# Mutating a minibinder against UPF0102 protein EII11_07060

The target is UPF0102 protein EII11_07060, from Actinomycetes.

Target sequence: MNIEHVRTQQANSDNVSAASAGSSHKTRLGAIGEAIAVDLLSTQGLHILEQNWRDGRRGELDIIAADPAAGCYVVVEVRTRIGNSHGSAFASIDARKYARLRRLAAAWLATQEHKRHVRIDVIALTLPESMRELISAGEMACDLVSSQASIHWEKAVAA

Starting binder sequence: NDEEEEENEAAFRRMRRAYRRRLVRELGISAEEFERMVDRVLRGPGALSGADKKLRAEALVLLLLIRRQQQ

Predicted starting complex, target first:
């Protein structure tokens, strides 16, 4: 019985990089969508207060902003997809999601010195299919936006 | 760490210059207006890494092109 002869050739591992590509794509698409939403809100005069605010393990709010013109806080849910779809249902939220957003918004508001009304908005972004490959490669080729892209900002949504 | 952040800052500056020329050409905004918008979007809470600044500036470009398309 000779154990040394059993492990003569174990120099290769070829599974190292394959698992991260899918995860990176999902994370990058969401980051791009959130960045576009932040830029939209900022250029429209809102002040960004939080991004990805977590209430412990209970959940996360995508963007929290102040709207000085309306005199309120705004919780903004961001949705991003790739594809040629124009459905208004993409920008809507169901009663369960709405209730969750309200609970998280109340938890955030409890941390604020100044209590104001909190409005819930949705920003829904559709990027063209052609961006799928570019997102995976870490590029943003703006030339390809013109045919399938859309951004919709639904203010004061309700379930 | 310091070398990676310096490289990220350099990449951000290169990207910013490239998109500025393009947006002036395609949208008719001034270079100064573009720079003001970039500065506004970078002003969020917390310090941004060079990579994050690049993402925000690229997102601004996409936003402006999408909004022009939708008008």
């Amino acid at each position: 019985m000779n154990i040394e002869h059993v492990r003569t050739q174990q120099a290769n591992s070829d599974n190292v990089s394959a698992a991260s590509a899918g995860s990176s794509h999902k994370t990058r698409l969401g980051a791009i969508g959130e960045a576009i939403a932040v830029d939209l809100l900022s250029t429209q005069g809102l002040h960004i207060l939080e991004q990805n605010w977590r209430d412990g393990r209970r959940g996360e709010l995508d963007i929290i902003a102040a709207d000085p013109a309306a005199g309120c806080y705004v919780v903004v849910e961001v949705r991003t997809r790739i594809g040629n779809s124009h459905g208004s249902a993409f920008a809507s939220i169901d009663a369960r999601k709405y209730a969750r957003l309200r609970r998280l918004a109340a938890a955030w508001l409890a941390t604020q010195e100044h209590k104001r009304h909190v409005r819930i908005d949705v920003i829904a972004l559709t990027l063209p299919e052609s961006m799928r490959e570019l997102i995976s490669a870490g590029e943003m080729a703006c030339d390809l936006v013109s045919s399938q892209a859309s951004i919709h900002w639904e203010k004061a949504v309700a379930a | 760490n310091d070398e990676e952040e310096e490289e990220n800052e350099a990449a951000f500056r290169r990207m910013r210059r490239a998109y500025r020329r393009r947006l002036v050409r395609e949208l008719g905004i001034s270079a100064e207006e573009f720079e003001r918008m970039v500065d506004r979007v970078l002003r969020g809470p917390g310090a941004l890494s060079g990579a994050d600044k690049k993402l925000r500036a690229e997102a601004l470009v996409l936003l402006l092109l999408i909004r022009r398309q939708q008008q």

All structures and binding outcomes here are computed predictions, not experimental measurements.

## Mutant 1: R43->A, Q69->S

This pair of binder mutations scores level with the starting design, which remains the baseline. Position 43, on helix 2, has no lasting contact with either side chain. On helix 3, Q69 hydrogen-bonds to the backbone of target S146 and A149, while the shorter serine only grazes that loop, so those bonds seem dispensable.

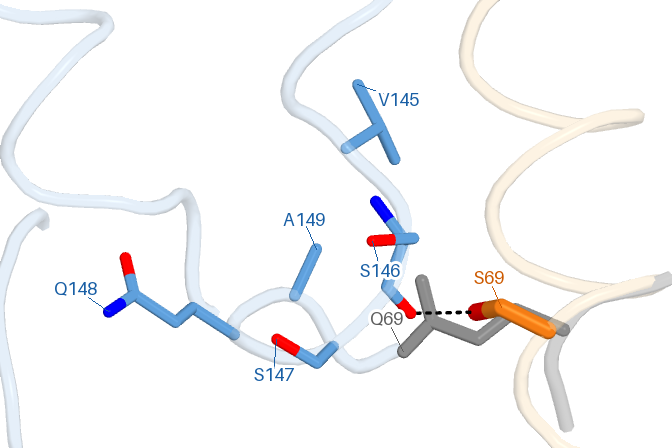
Q69->S beside target V145 through A149, with the old side chain in gray, the new in orange and the target's residues in blue. Dashes in these pictures mark polar contacts in a single prediction; the description keeps to bonds found in a majority of the models.

## Mutant 2: R22->K, L55->V, L65->F, Q69->H

The mutant scores far below the baseline and cannot be placed reliably on the target. In the baseline, R22 forms a salt bridge with target D143, L55 rests on target I32 and A35, and L65 meets target C142. Valine may fall short of its patch, but any of the four mutations could be responsible.

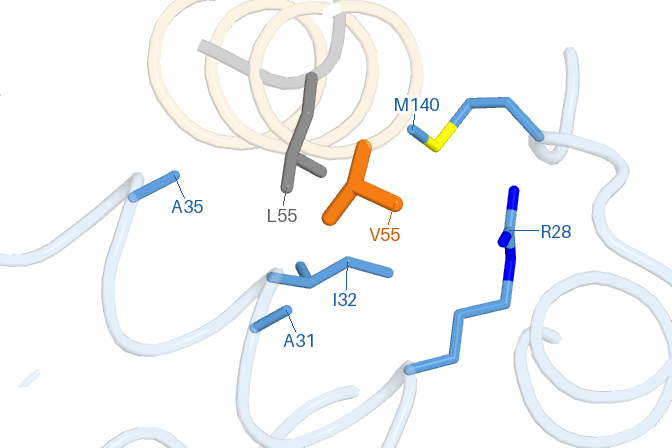
L55->V near target A31, I32, A35 and M140.

## Mutant 3: V41->S, L55->F, L65->I

This combination is predicted to be advantageous and becomes the baseline. F55, on helix 3, keeps leucine's contacts with target I32 and A35 and extends to target R28, A31 and M140. On helix 2, S41 hydrogen-bonds to target D39, where valine only offered a nonpolar surface. I65 leaves target C142 and brushes target V145. Broader hydrophobic coverage and a polar partner for the carboxylate both plausibly help, though neither is tested alone.

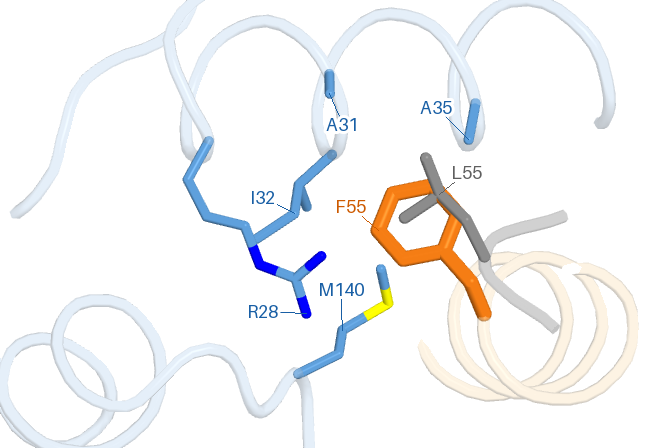
L55->F with target R28, A31, I32, A35 and M140.

## Mutant 4: V24->E, G44->R, L48->K, D52->E

These mutations together score above the baseline, and all are carried forward. In the binder's loop, G44 has no stable contact, whereas arginine lies against target V38 and I48 and forms a salt bridge with target D39. Meanwhile, S41 loses its bond to that aspartate, and R40 and Q69 come away from target S42 and S146, respectively. Binder positions 24, 48 and 52 stay off the interface, making R44 the likeliest contributor, although it is not isolated.

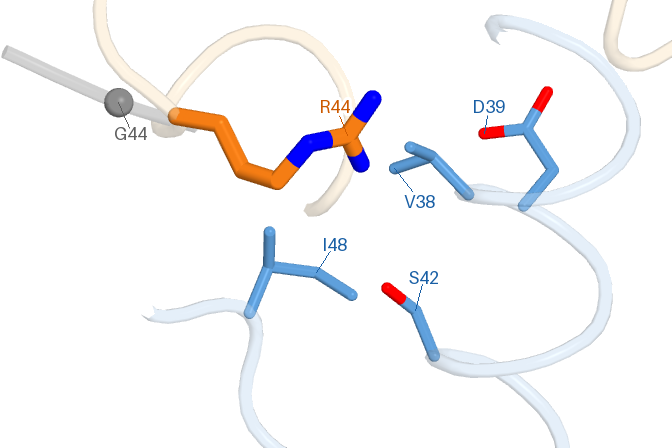
G44->R with target V38, D39, S42 and I48.

## Mutant 5: F55->L, I65->L, Q69->N

The set is predicted to be strongly damaging. L55 only skims the patch phenylalanine covers, target A31, I32, A35 and M140. Residue 65 touches target C142 in both this mutant and the current baseline. N69 trades glutamine's contact with target V145 for a backbone hydrogen bond to target S146. Losing the ring is a reasonable explanation, but the other mutations may share the cost.

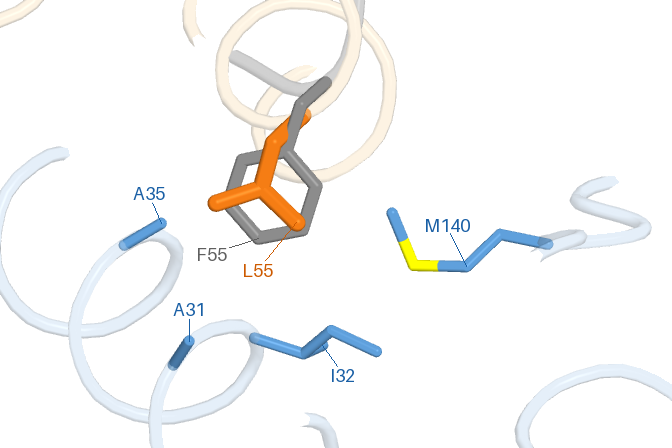
F55->L against target A31, I32, A35 and M140.

## Mutant 6: R44->G, S49->T, E58->Q, Q69->A

This mutant scores far below the baseline, with no dependable model of the complex. Glycine removes the side chain that pairs with target D39, alanine trims the one touching target V145, and position 49 has no contact to lose. E58 lies on target M140, near the like charge of target E139. Neutralizing it looks sensible, but no benefit shows in this company.

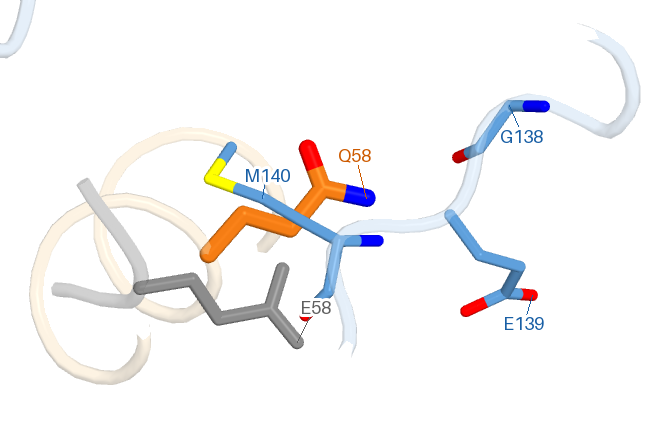
E58->Q overlaid on the baseline pose, near target G138, E139 and M140.

## Mutant 7: E58->D, A59->Y

Changing these helix 3 neighbors is predicted to be highly damaging, and the binding mode becomes uncertain. A59 fits against target A35 and M140, where tyrosine probably lacks room. Shortening E58 could also weaken its contact with target M140.

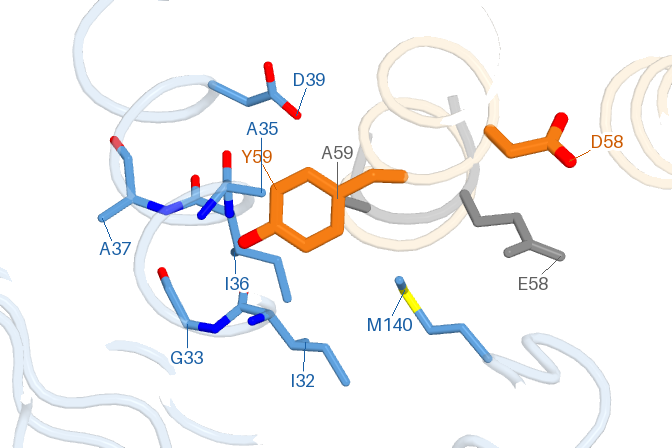
A59->Y and E58->D superimposed on the baseline pose, with target I32, A35, I36, D39 and M140.

## Mutant 8: E32->A, R44->G, I65->L, Q69->N

The result scores far below the baseline. Binder position 32 stays clear of the target, but G44 gives up arginine's salt bridge to target D39 and its packing on target V38 and I48. L65 loosens against target C142, while N69 again bonds to the backbone of target S146. The lost arginine is a natural suspect, though I65->L and Q69->N also occur in mutant 5 and could hurt both.

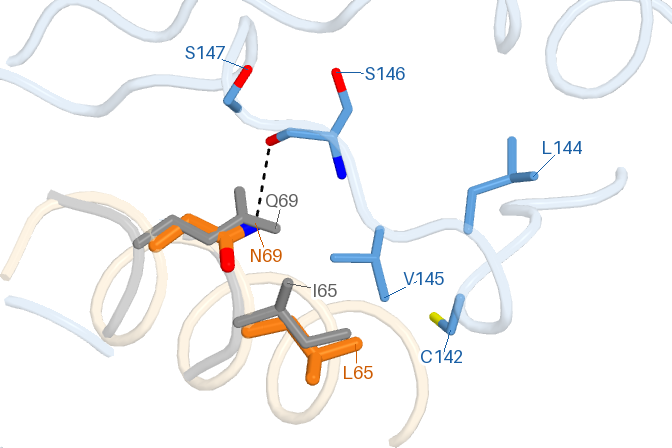
Q69->N and I65->L beside target C142, V145 and S146.

## Mutant 9: S41->T, L62->T

The two threonines are predicted to be very damaging, leaving no trustworthy pose. S41 only brushes target D39, but L62 nestles among target I36, M131, M140 and C142. A shorter, more polar side chain would probably fill that hydrophobic site poorly.

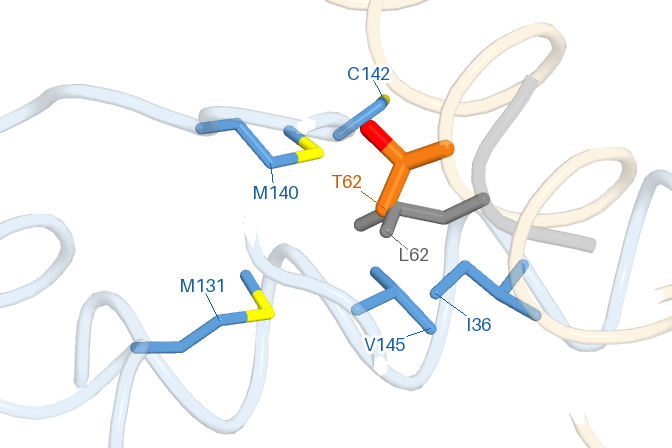
L62->T laid onto the baseline pose, among target I36, M131, M140, C142 and V145.

## Mutant 10: L27->Y, E35->D

This pair scores above the baseline and replaces it. Neither position 27 on helix 1 nor position 35 on helix 2 holds a contact with the target, before or after, so the contacts do not explain the gain.

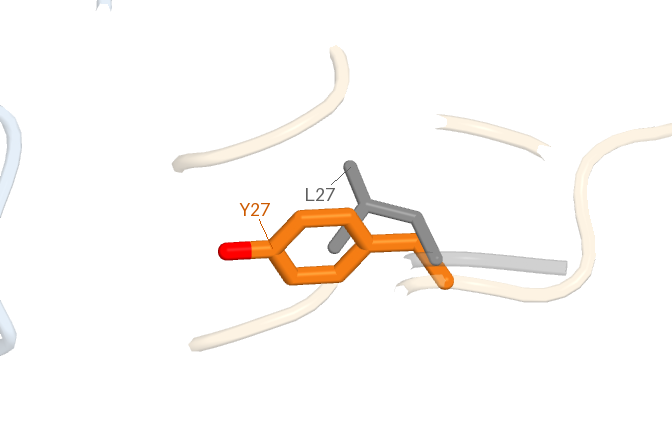
L27->Y, with no target residue near enough to draw.

## Mutant 11: R40->V, S41->E, R56->K, E58->Q

Together these are predicted to be severely damaging, and no reliable complex emerges. In the baseline, R40 lightly touches target S42 and T43, S41 and R56 graze target D39, and E58 rests on target M140 and C142. Glutamate at 41 might repel the target's aspartate, although E58->Q also recurs from mutant 6.

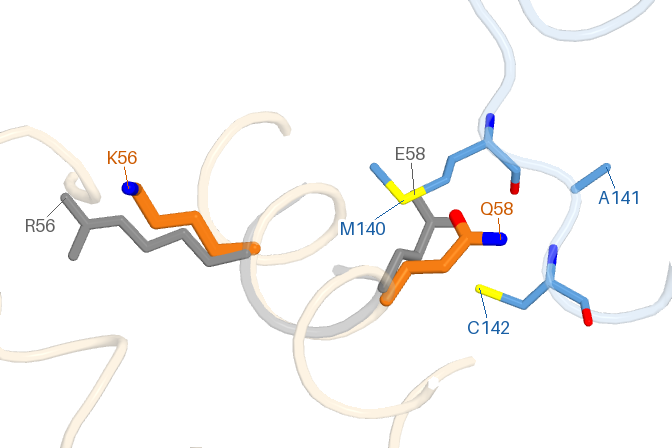
E58->Q and R56->K overlaid on the baseline pose, with target M140, A141 and C142.

## Mutant 12: R22->Q, R44->E, L62->N

The mutant scores far below the baseline and has no convincing placement. Each mutation has a plausible cost. Q22 lacks the charge that pairs with target D143, E44 turns attraction to target D39 into likely repulsion, and N62 brings an amide to leucine's hydrophobic site.

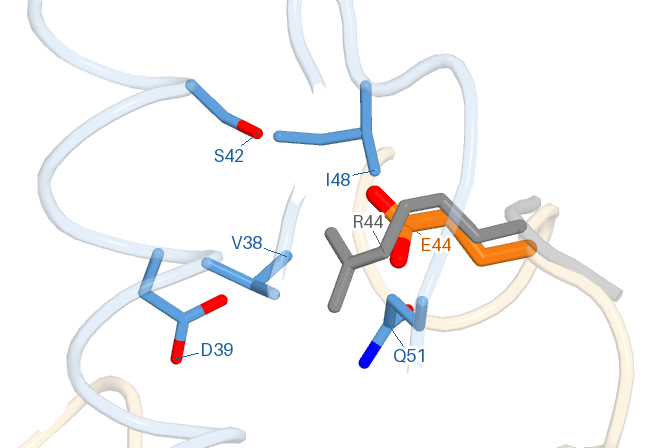
R44->E set on the baseline pose, near target V38, D39, S42 and I48.

## Mutant 13: E58->L, L62->Y, L63->Y, I65->F

This reworking of helix 3 is predicted to be strongly damaging. In the baseline, L62 and L63 both contact target I36, L63 also meets target D39 and L40, and I65 lies on target V145. Aromatic rings may overcrowd this face, but the mutant's pose is too uncertain to tell.

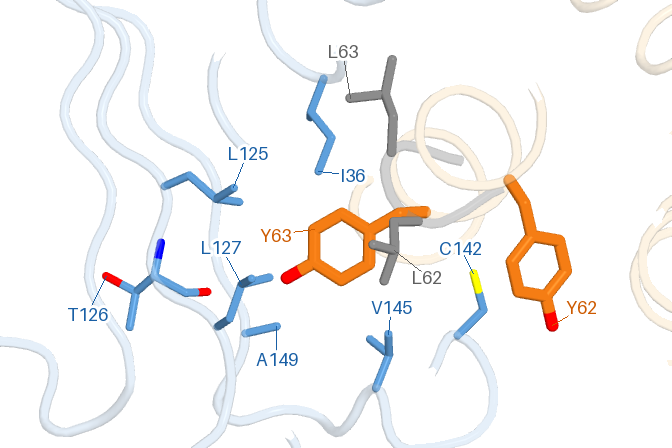
L63->Y and L62->Y superimposed on the baseline pose, with target I36, L125, L127, C142 and V145.

## Mutant 14: N8->D, Q69->S

These mutations are predicted to be tolerated, with no real gain, so the baseline stays. Position 8 on helix 1 remains off the interface. Q69 now only skims target V145, S146 and S147, and serine keeps a faint touch on target S146. Binder S41 regains its hydrogen bond to target D39. As in mutant 1, the glutamine appears replaceable.

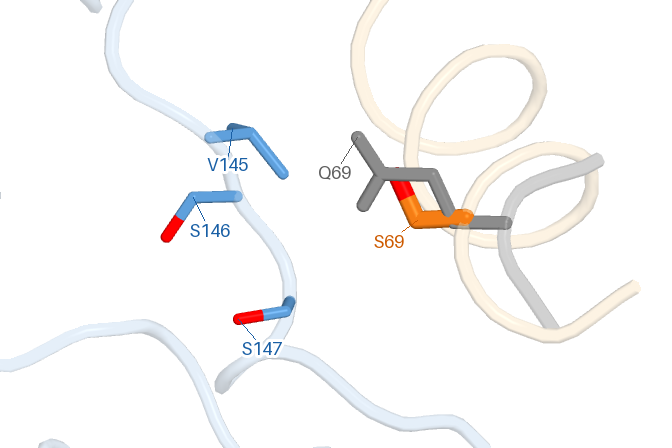
Q69->S beside target V145, S146 and S147.

## Mutant 15: S41->H, R44->D, I66->Y, R67->P

This set scores far below the baseline, without a credible docked arrangement. I66 normally sits against target A149, S150 and I151, and R67 against target L40. Tyrosine may be too bulky, and proline is likely to distort helix 3. Near target D39, H41 adds bulk and D44 introduces a like charge.

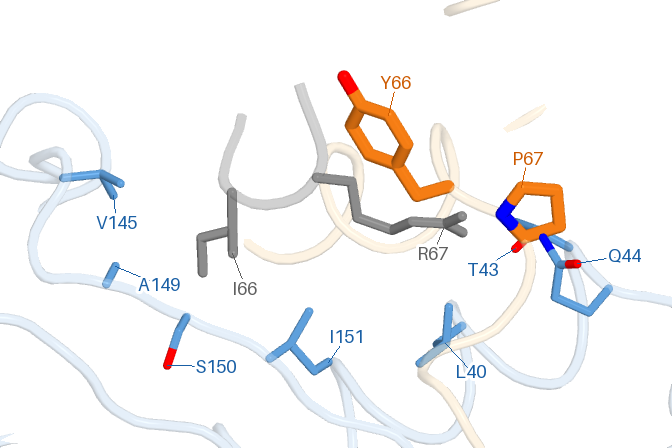
I66->Y and R67->P laid onto the baseline pose, with target L40, T43, A149, S150 and I151.

## Mutant 16: E58->D, Q69->R

The pair is predicted to be very damaging, and its new contacts cannot be assigned. Aspartate may be too short to reach target M140 and C142 as E58 does, while arginine may fit poorly by the target loop that Q69 grazes. E58->D is shared with mutant 7, which raises suspicion without settling the cause.

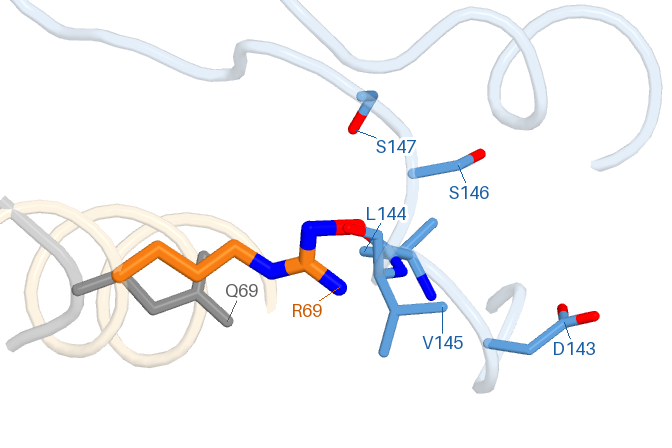
Q69->R alongside target D143 through S147.

## Mutant 17: R22->N, R44->F, L60->K, I66->R

This mutant scores far below the baseline and finds no well-defined pose. It removes the arginines that pair with target D143 and D39. It also puts charges in place of L60, which lies against target D39, and I66, which covers target A149 through I151. Lost salt bridges and disrupted packing could both contribute.

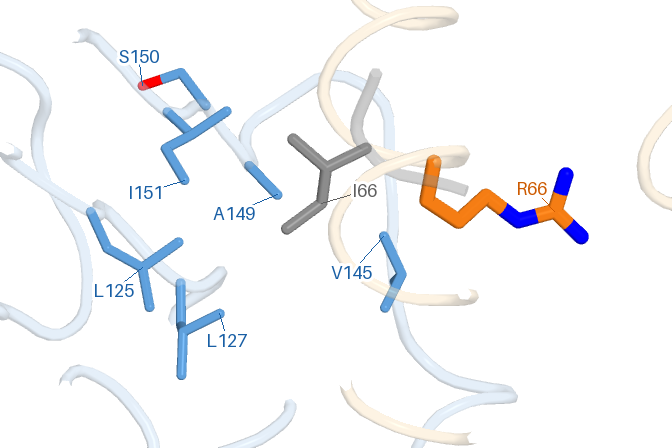
I66->R overlaid on the baseline pose, among target L125, L127, A149, S150 and I151.

## The final design and what the target wants

Mutant 10 is the best design, scoring far above the start with a confidently predicted interface. It carries V24->E, L27->Y, E35->D, V41->S, G44->R, L48->K, D52->E, L55->F and L65->I.

Final sequence: NDEEEEENEAAFRRMRRAYRRRLEREYGISAEEFDRMVDRSLRRPGAKSGAEKKFRAEALVLLLIIRRQQQ

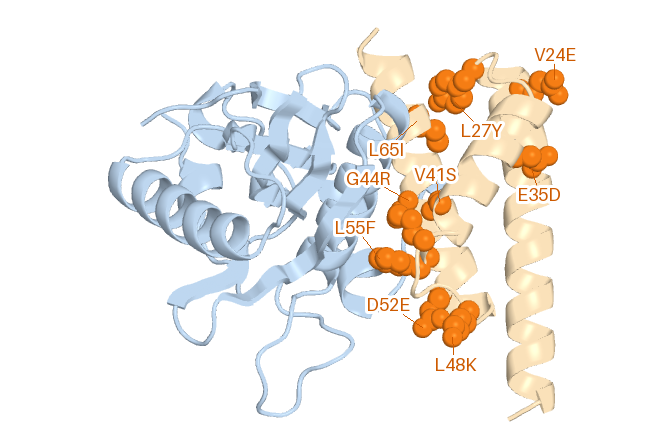
The final complex, with the target in pale blue, the binder in pale orange and side chains that differ from the start as orange spheres.

The predictions favor a closely fitted hydrophobic face on binder helix 3. That means a broad ring at 55 over target A31, I32, A35 and M140, a small residue at 59, leucines at 62 and 63 around target I36, and isoleucine at 66 against target A149 through I151. L60, V61 and I65 extend this face, and Q70 hydrogen-bonds to the backbone of target I151.

Around that core, they favor arginines at binder positions 22 and 44, opposite target D143 and D39. Glutamate at 58 is worth keeping, since every mutant that replaces it scores far lower, whereas position 69 accepts serine as well as glutamine.

The predictions argue against polar residues at 62, tyrosines at 59, 62, 63 or 66, acidic residues facing target D39, and proline in helix 3. Every mutant combines several mutations, so these preferences for individual positions remain inferences.